Q: The target is the bacterial nucleoside diphosphate kinase regulator: MKDFTKARNIILSALDCARLRDLIITARQFSSTPSVLLDTLEGELNRATILPPEEIPPYVVTMNTCVRLIDISTGKTMTYTLVFPNDEDLQQGKLSILSDMGVAIIGFSVGSTVEWHFPEGLRSIRIDMIYFQPEATKQYEM

The starting design is a 66-residue minibinder: GLEIKPRPGGFVEVILTLDKGKEFVIFMPATELEELLKEEEDEDPEEVILKFMKKHVPGFEKLLNQ

Folding the sequences together gives this model.
Amino acid sequence: MKDFTKARNIILSALDCARLRDLIITARQFSSTPSVLLDTLEGELNRATILPPEEIPPYVVTMNTCVRLIDISTGKTMTYTLVFPNDEDLQQGKLSILSDMGVAIIGFSVGSTVEWHFPEGLRSIRIDMIYFQPEATKQYEM
Amino acid sequence: GLEIKPRPGGFVEVILTLDKGKEFVIFMPATELEELLKEEEDEDPEEVILKFMKKHVPGFEKLLNQ
């Protein structure tokens, strides 16, 4: 596990970490989310750097952050707000954290490129811009 | 008020402070901010940033009214 562990040390607020742990418990019992995705997310939470919400850097992708992504291989841009599953609405760009893309980008910083094994194959995703991060606007409990 | 802070890697932190101290922050490429303000050069930069956020952030009007 050493290479994957070193490659994915994310930053999370204490509030997001607690809510994501509760989400994983609920999702294991009541959702069709693949267990491997939940296991991966839980592993990232266990390795994460945890900060108080007021100390989260403004360039980190947190829950309810509106972020622009670039698929390196195609050059296509995508804009999502990363949300808890109850708020999912792909027509409005609200992407559930319980998705390959959501897990791939959570807790990474603008300027980073993350590689992830999606169902269609390995993709490199650049985190290019944050339009809105709740912590930066002092909306810590979104 | 509008504050622009240079950040490493060619980025800027754009800080918009509105009435009652409501604050919004965008973290974006510096070249993109330059292009945005150049395209709207006849408009107040604060209003340009507001329009940009309204366009790209779902539910932004609700955030303004909190």
């Amino acid at each position: 596990m050493k290479d994957f562990t070193k490659a994915r040390n994310i930053i999370l607020s204490a509030l997001d970490c607690a809510r994501l742990r509760d989400l994983i418990i609920t999702a294991r019992q009541f959702s069709s989310t693949p267990s491997v995705l939940l296991d991966t997310l839980e592993g990232e939470l266990n390795r994460a750097t945890i900060l108080p919400p007021e100390e989260i850097p403004p360039y980190v992708v947190t829950m309810n952050t509106c972020v622009r992504l670039i698929d390196i291989s195609t050059g296509k841009t995508m804009t999502y707000t990363l949300v808890f599953p109850n708020d999912e609405d792909l027509q409005q760009g609200k992407l559930s954290i319980l998705s390959d893309m959501g897990v791939a980008i959570i807790g990474f910083s603008v300027g980073s490129t993350v590689e992830w094994h999606f169902p269609e194959g390995l993709r490199s995703i650049r985190i290019d811009m944050i339009y809105f991060q709740p912590e930066a606007t002092k909306q810590y409990e979104m | 008020g509008l504050e622009i802070k240079p950040r490493p890697g060619g980025f800027v932190e754009v800080i918009l402070t509105l009435d009652k101290g409501k604050e919004f922050v965008i973290f974006m490429p510096a070249t993109e901010l330059e292009e945005l303000l150049k395209e709207e050069e006849d408009e107040d930069p604060e209003e340009v940033i507001l329009k940009f956020m309204k366009k790209h952030v779902p539910g932004f009007e609700k955030l303004l009214n909190q």

How does it sit?

A: Its third strand, including F24 to P29, lies along target M129 to T137, with a backbone hydrogen bond from binder F27 to target I130. Binder I26, F52, H56 and V57 gather around target Y131. The structures and binding outcomes here are computational estimates, and none has been measured.

Q: What happens in the first round, F27→R/V57→F?

A: Binder F27 rests on target Y59 and V110, and V57 on target Y131 and F132. The pair is predicted to destabilize the complex greatly. No reliable pose emerges, so contacts cannot explain why.

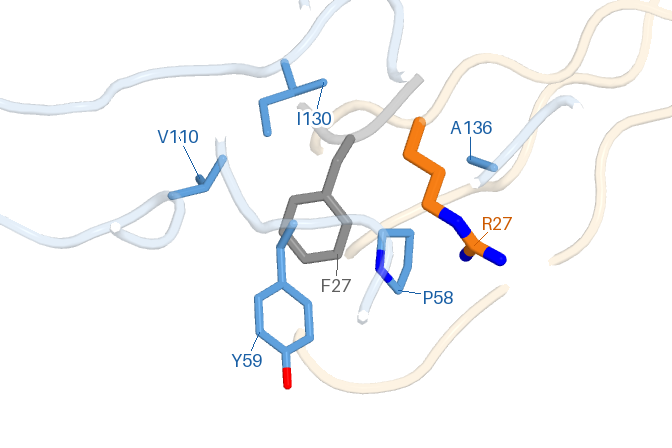
F27→R is shown with target Y59, V110 and I130, with the old side chain gray, the new one orange and target residues blue. Each close-up shows one of several predicted models, with close polar atoms joined by dashes; only those that persist from model to model count as bonds in the text.

Q: What about I26→A?

A: I26 lies against target Y131, and the change is predicted to diminish binding. Alanine still reaches the ring but probably covers less of it, and binder P29 leaves target M129.

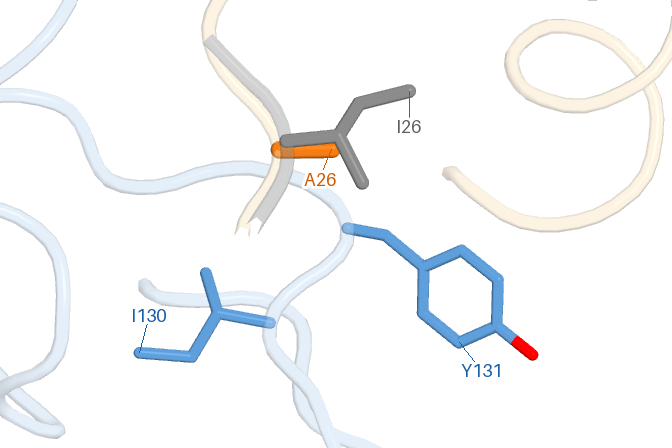
I26→A appears beside target I130 and Y131.

Q: And V57→L/L63→E?

A: V57 contacts target Y131 and F132, and L63 contacts target F132 and M142. This round is predicted to destabilize the complex. L57 trades target Y131 for C66, while E63 finds no stable partner, suggesting poorer cover for the aromatic patch.

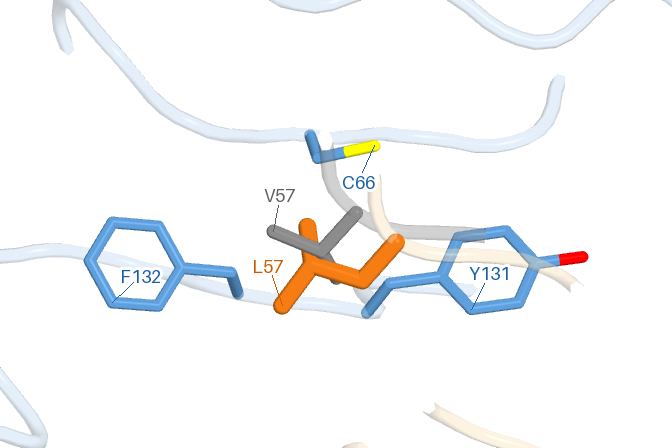
V57→L is drawn with target C66, Y131 and F132.

Q: How does L63→R fare alone?

A: Replacing that leucine on target F132 and M142 is predicted to diminish binding. Arginine keeps only F132. Contacts form elsewhere, but lost packing on target M129, T137 and M142 may outweigh them.

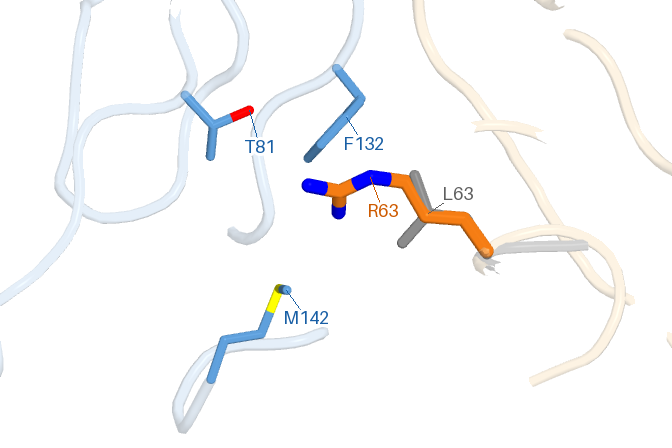
L63→R is shown near target F132 and M142, with the old binder laid onto the new pose.

Q: What does M53→L do?

A: M53, in the second helix, only grazes target Y131. Leucine is predicted to stabilize the complex and is carried forward in the working design. It also just grazes the ring, so the contacts leave the gain unexplained.

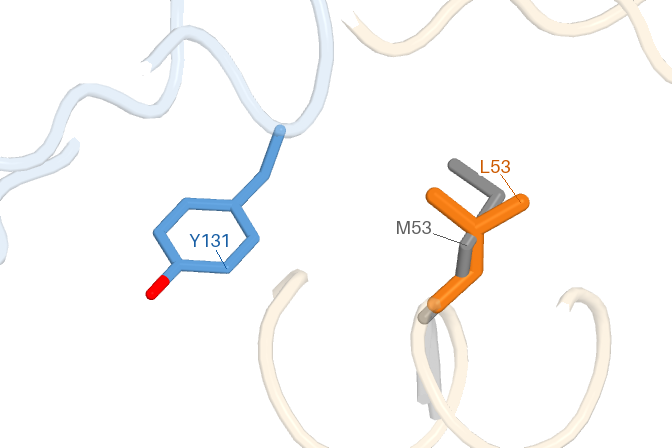
M53→L appears with target Y131.

Q: From there, what about E13→R/E32→Q?

A: E13 brushes target P58, while E32 forms a salt bridge with target R68 and touches M129. The changes are predicted to diminish binding sharply. R13 settles against target P58, and Q32 offers R68 a hydrogen bond instead. Losing the charge pair is a plausible cause, though neither change is isolated.

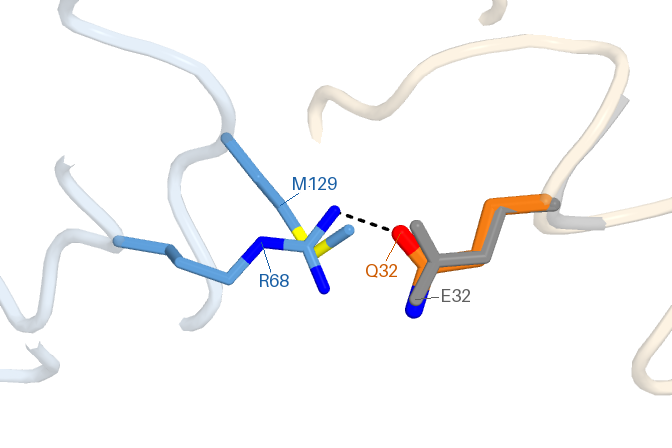
E32→Q is drawn with target R68 and M129.

Q: And H56→M/P58→L?

A: H56 leans on target Y131, and the binder's P58 skims target C66, T81, Q92 and K94. This is predicted to destabilize the complex severely. M56 keeps target Y131 and L58 meets target Q92, but binder F52 loses target M129. Removing proline may loosen the loop, or methionine may fit less well than histidine.

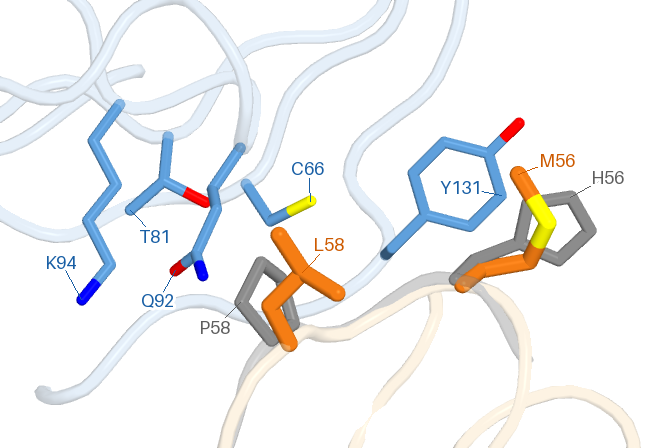
P58→L and H56→M appear with target C66, T81, Q92, K94 and Y131.

Q: What comes of F11→R/F52→Y?

A: F11 covers target V110 and G111, and F52 spans target M129 and Y131. The round is predicted to diminish binding. R11 gains a salt bridge and a backbone hydrogen bond to target D128 but leaves G111, and Y52 loses target M129. The polar gains apparently do not repay the lost packing.

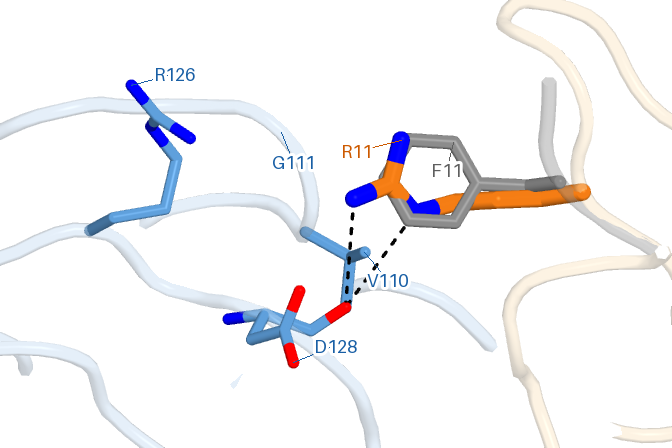
F11→R is shown with target V110, G111 and D128.

Q: How about V57→S?

A: Valine sits against target Y131 and F132. Serine is predicted to destabilize the complex greatly. It retains only Y131, which suggests that this loop position needs nonpolar bulk against both rings.

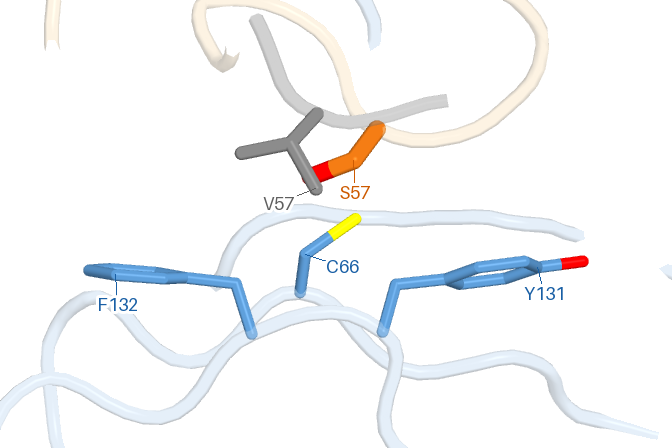
V57→S appears beside target C66, Y131 and F132.

Q: And T31→K/E32→D?

A: T31 has no lasting target contact, while E32 pairs with target R68, near the like-charged D128. Together they are predicted to boost binding, and both join the working design. K31 stays off the target and D32 keeps the same partners. A shorter acid might hold the bridge better, but the contacts do not settle which change helps.

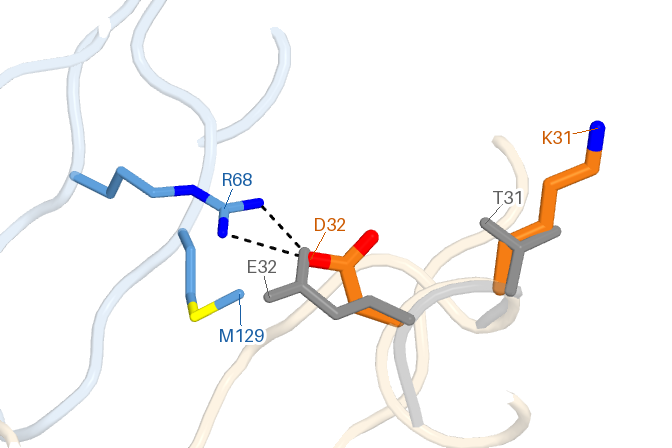
E32→D and T31→K are drawn with target R68 and M129.

Q: What follows from F11→N/D32→F?

A: F11 lies on target V110 and G111, and D32 bridges to target R68. The pair is predicted to diminish binding heavily. N11 hardly reaches target V110, and F32 touches target M129 without the bridge. Both losses probably matter, despite new packing on target P58.

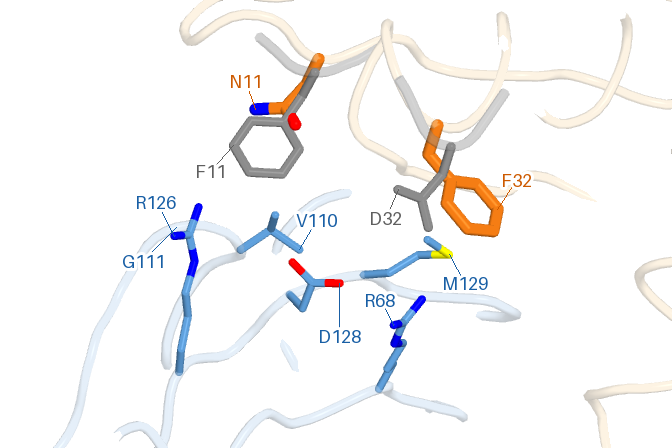
D32→F and F11→N appear with target R68, V110, G111 and M129.

Q: What about F24→R/D32→E?

A: F24 rests against target F132 and T137, and D32 meets target R68 and M129. This round is predicted to destabilize the complex strongly. R24 loses target T137, E32 keeps the bridge but loses target M129, and binder V57 leaves target F132. Since earlier designs accommodate glutamate, losing the ring is the likelier main cause.

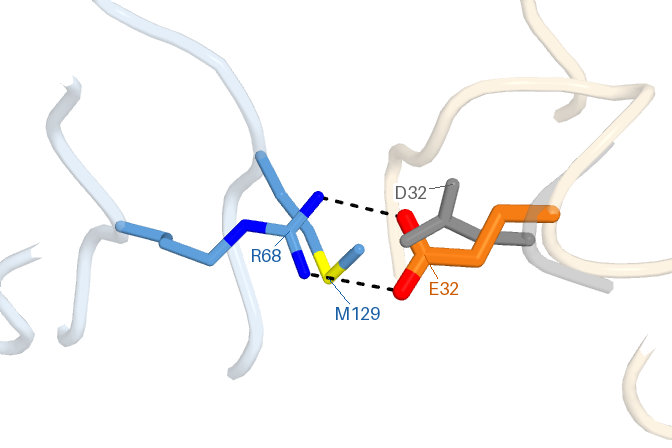
D32→E is shown beside target R68 and M129.

Q: And F27→V/F52→M?

A: F27 contacts target Y59 and V110, and F52 contacts target M129 and Y131. The combination is predicted to stabilize the complex, so the working design takes both. Those contacts and the backbone bond persist. Binder V27 and V25 now reach target P58, R7 meets target Y59, and L53 engages target Y131, although P29 and D32 leave target M129. Smaller side chains may let the surfaces settle closer.

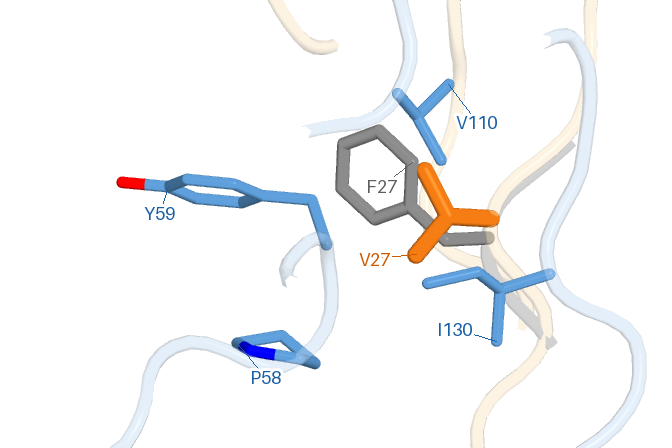
F27→V is drawn with target P58, Y59, V110 and I130.

Q: How does R7→I turn out?

A: R7 lies against target Y59. Predicted binding is about the same, so arginine stays. Isoleucine makes no lasting contact, suggesting that this one contributes little.

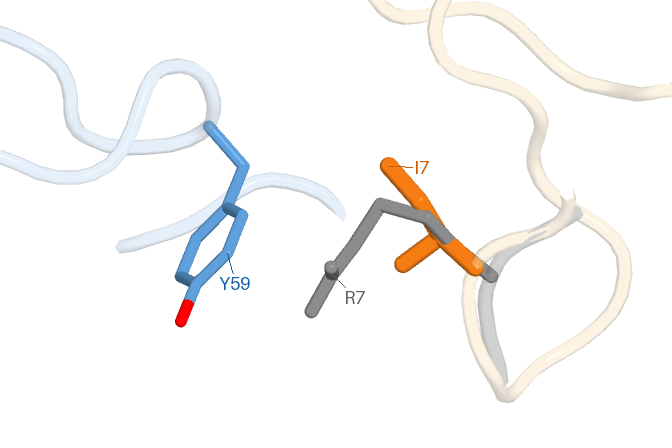
R7→I appears with target Y59.

Q: And I4→V/K38→R?

A: Neither original residue holds the target. The complex is predicted to be about as stable, and neither change is kept. The replacements also stay clear, which probably explains it.

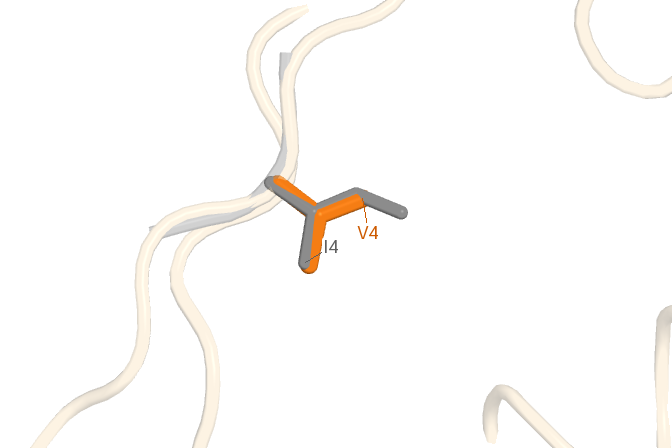
I4→V is shown with no target residue close enough to draw.

Q: What about F11→Y/K51→E?

A: F11 covers target V110 and G111, while K51 has no regular partner on the target. The pair is predicted to leave binding essentially level and is not adopted. Y11 keeps both contacts and E51 makes none, so either ring seems to serve.

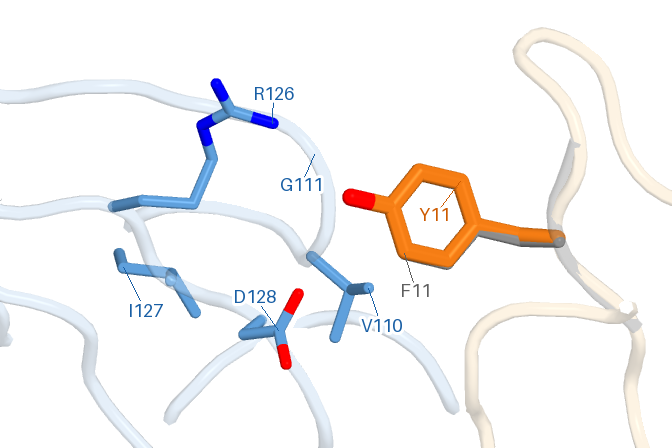
F11→Y is drawn with target V110, G111 and D128.

Q: What does D44→P/K54→L do?

A: Loop residue D44 and helical K54 lack steady target contacts. Predicted stability hardly moves, and the working design stands, probably because neither replacement engages the target.

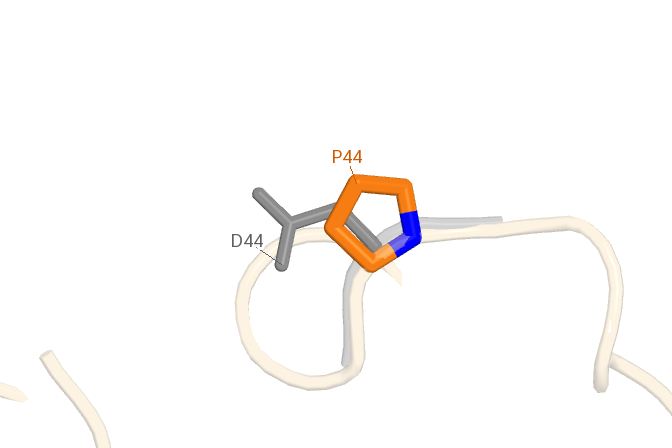
D44→P appears without any target residue in range.

Q: And K22→Q/V57→N?

A: K22 touches target T137, and V57 now nestles among target C66, Y131 and F132. The changes are predicted to diminish binding greatly. Q22 loses its contact, N57 keeps only target C66, and binder P58 and Q66 lose contacts too. The serine result suggests that a polar residue at 57 bears much of the blame.

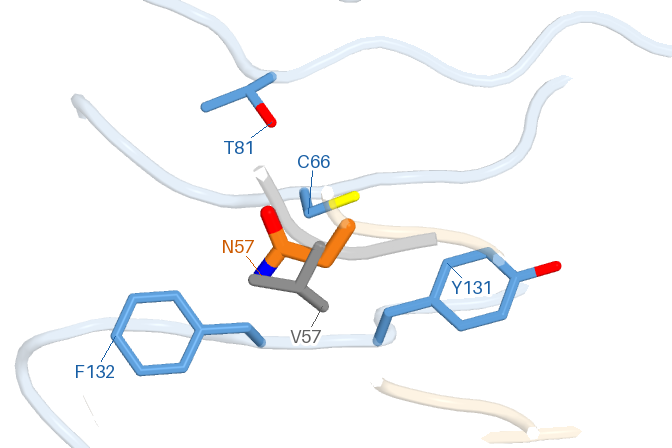
V57→N is shown with target C66, Y131 and F132.

Q: How about Q66→L?

A: Terminal Q66 hydrogen-bonds to target Q139. The change is predicted to make little difference to binding, so glutamine remains. Leucine merely brushes Q139, implying that the bond is dispensable.

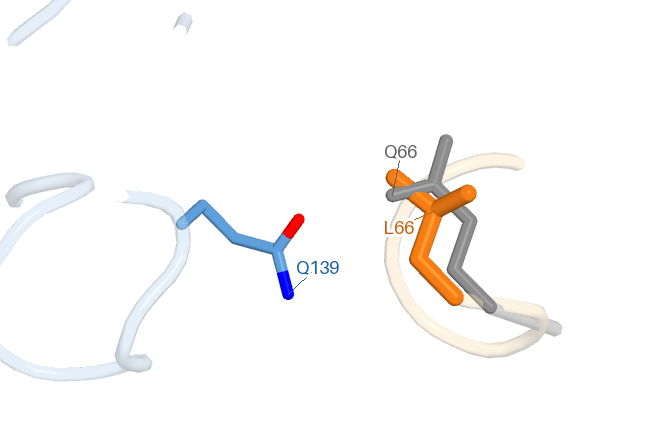
Q66→L appears beside target Q139.

Q: Which design comes out best?

A: The one carrying F27→V/T31→K/E32→D/F52→M/M53→L, a set predicted to boost binding greatly over the start: GLEIKPRPGGFVEVILTLDKGKEFVIVMPAKDLEELLKEEEDEDPEEVILKMLKKHVPGFEKLLNQ

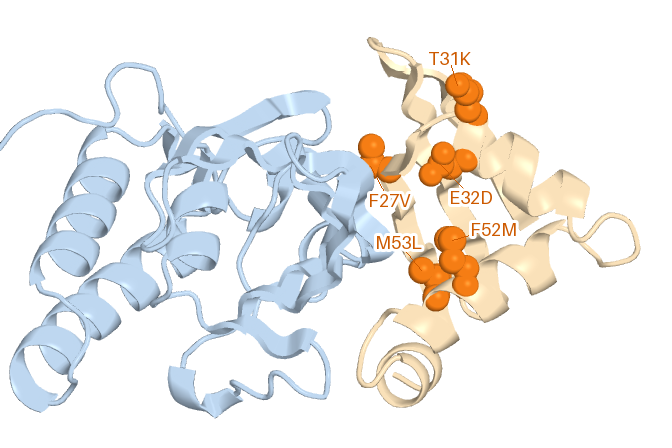
The whole final complex shows the target in pale blue, the binder in pale orange and side chains that differ from the start as orange spheres.

Q: What does this target want from a binder?

A: The predictions favor a strand hydrogen-bonded to the backbone of target I130, with largely nonpolar cover for target Y131 and F132 from binder F24, I26, M52, L53, H56, V57 and L63. They favor an aromatic ring at binder position 11 over target V110 and G111, and an acid at 32 facing target R68. Valine at 27 and methionine at 52 are preferred as a pair over two phenylalanines.

They disfavor polar residues at binder position 57, charges at 63 and shrinking 26 to alanine. Paired changes also caution against arginine at 24 or 27, a neutral residue at 32, and replacing binder H56 and P58 together.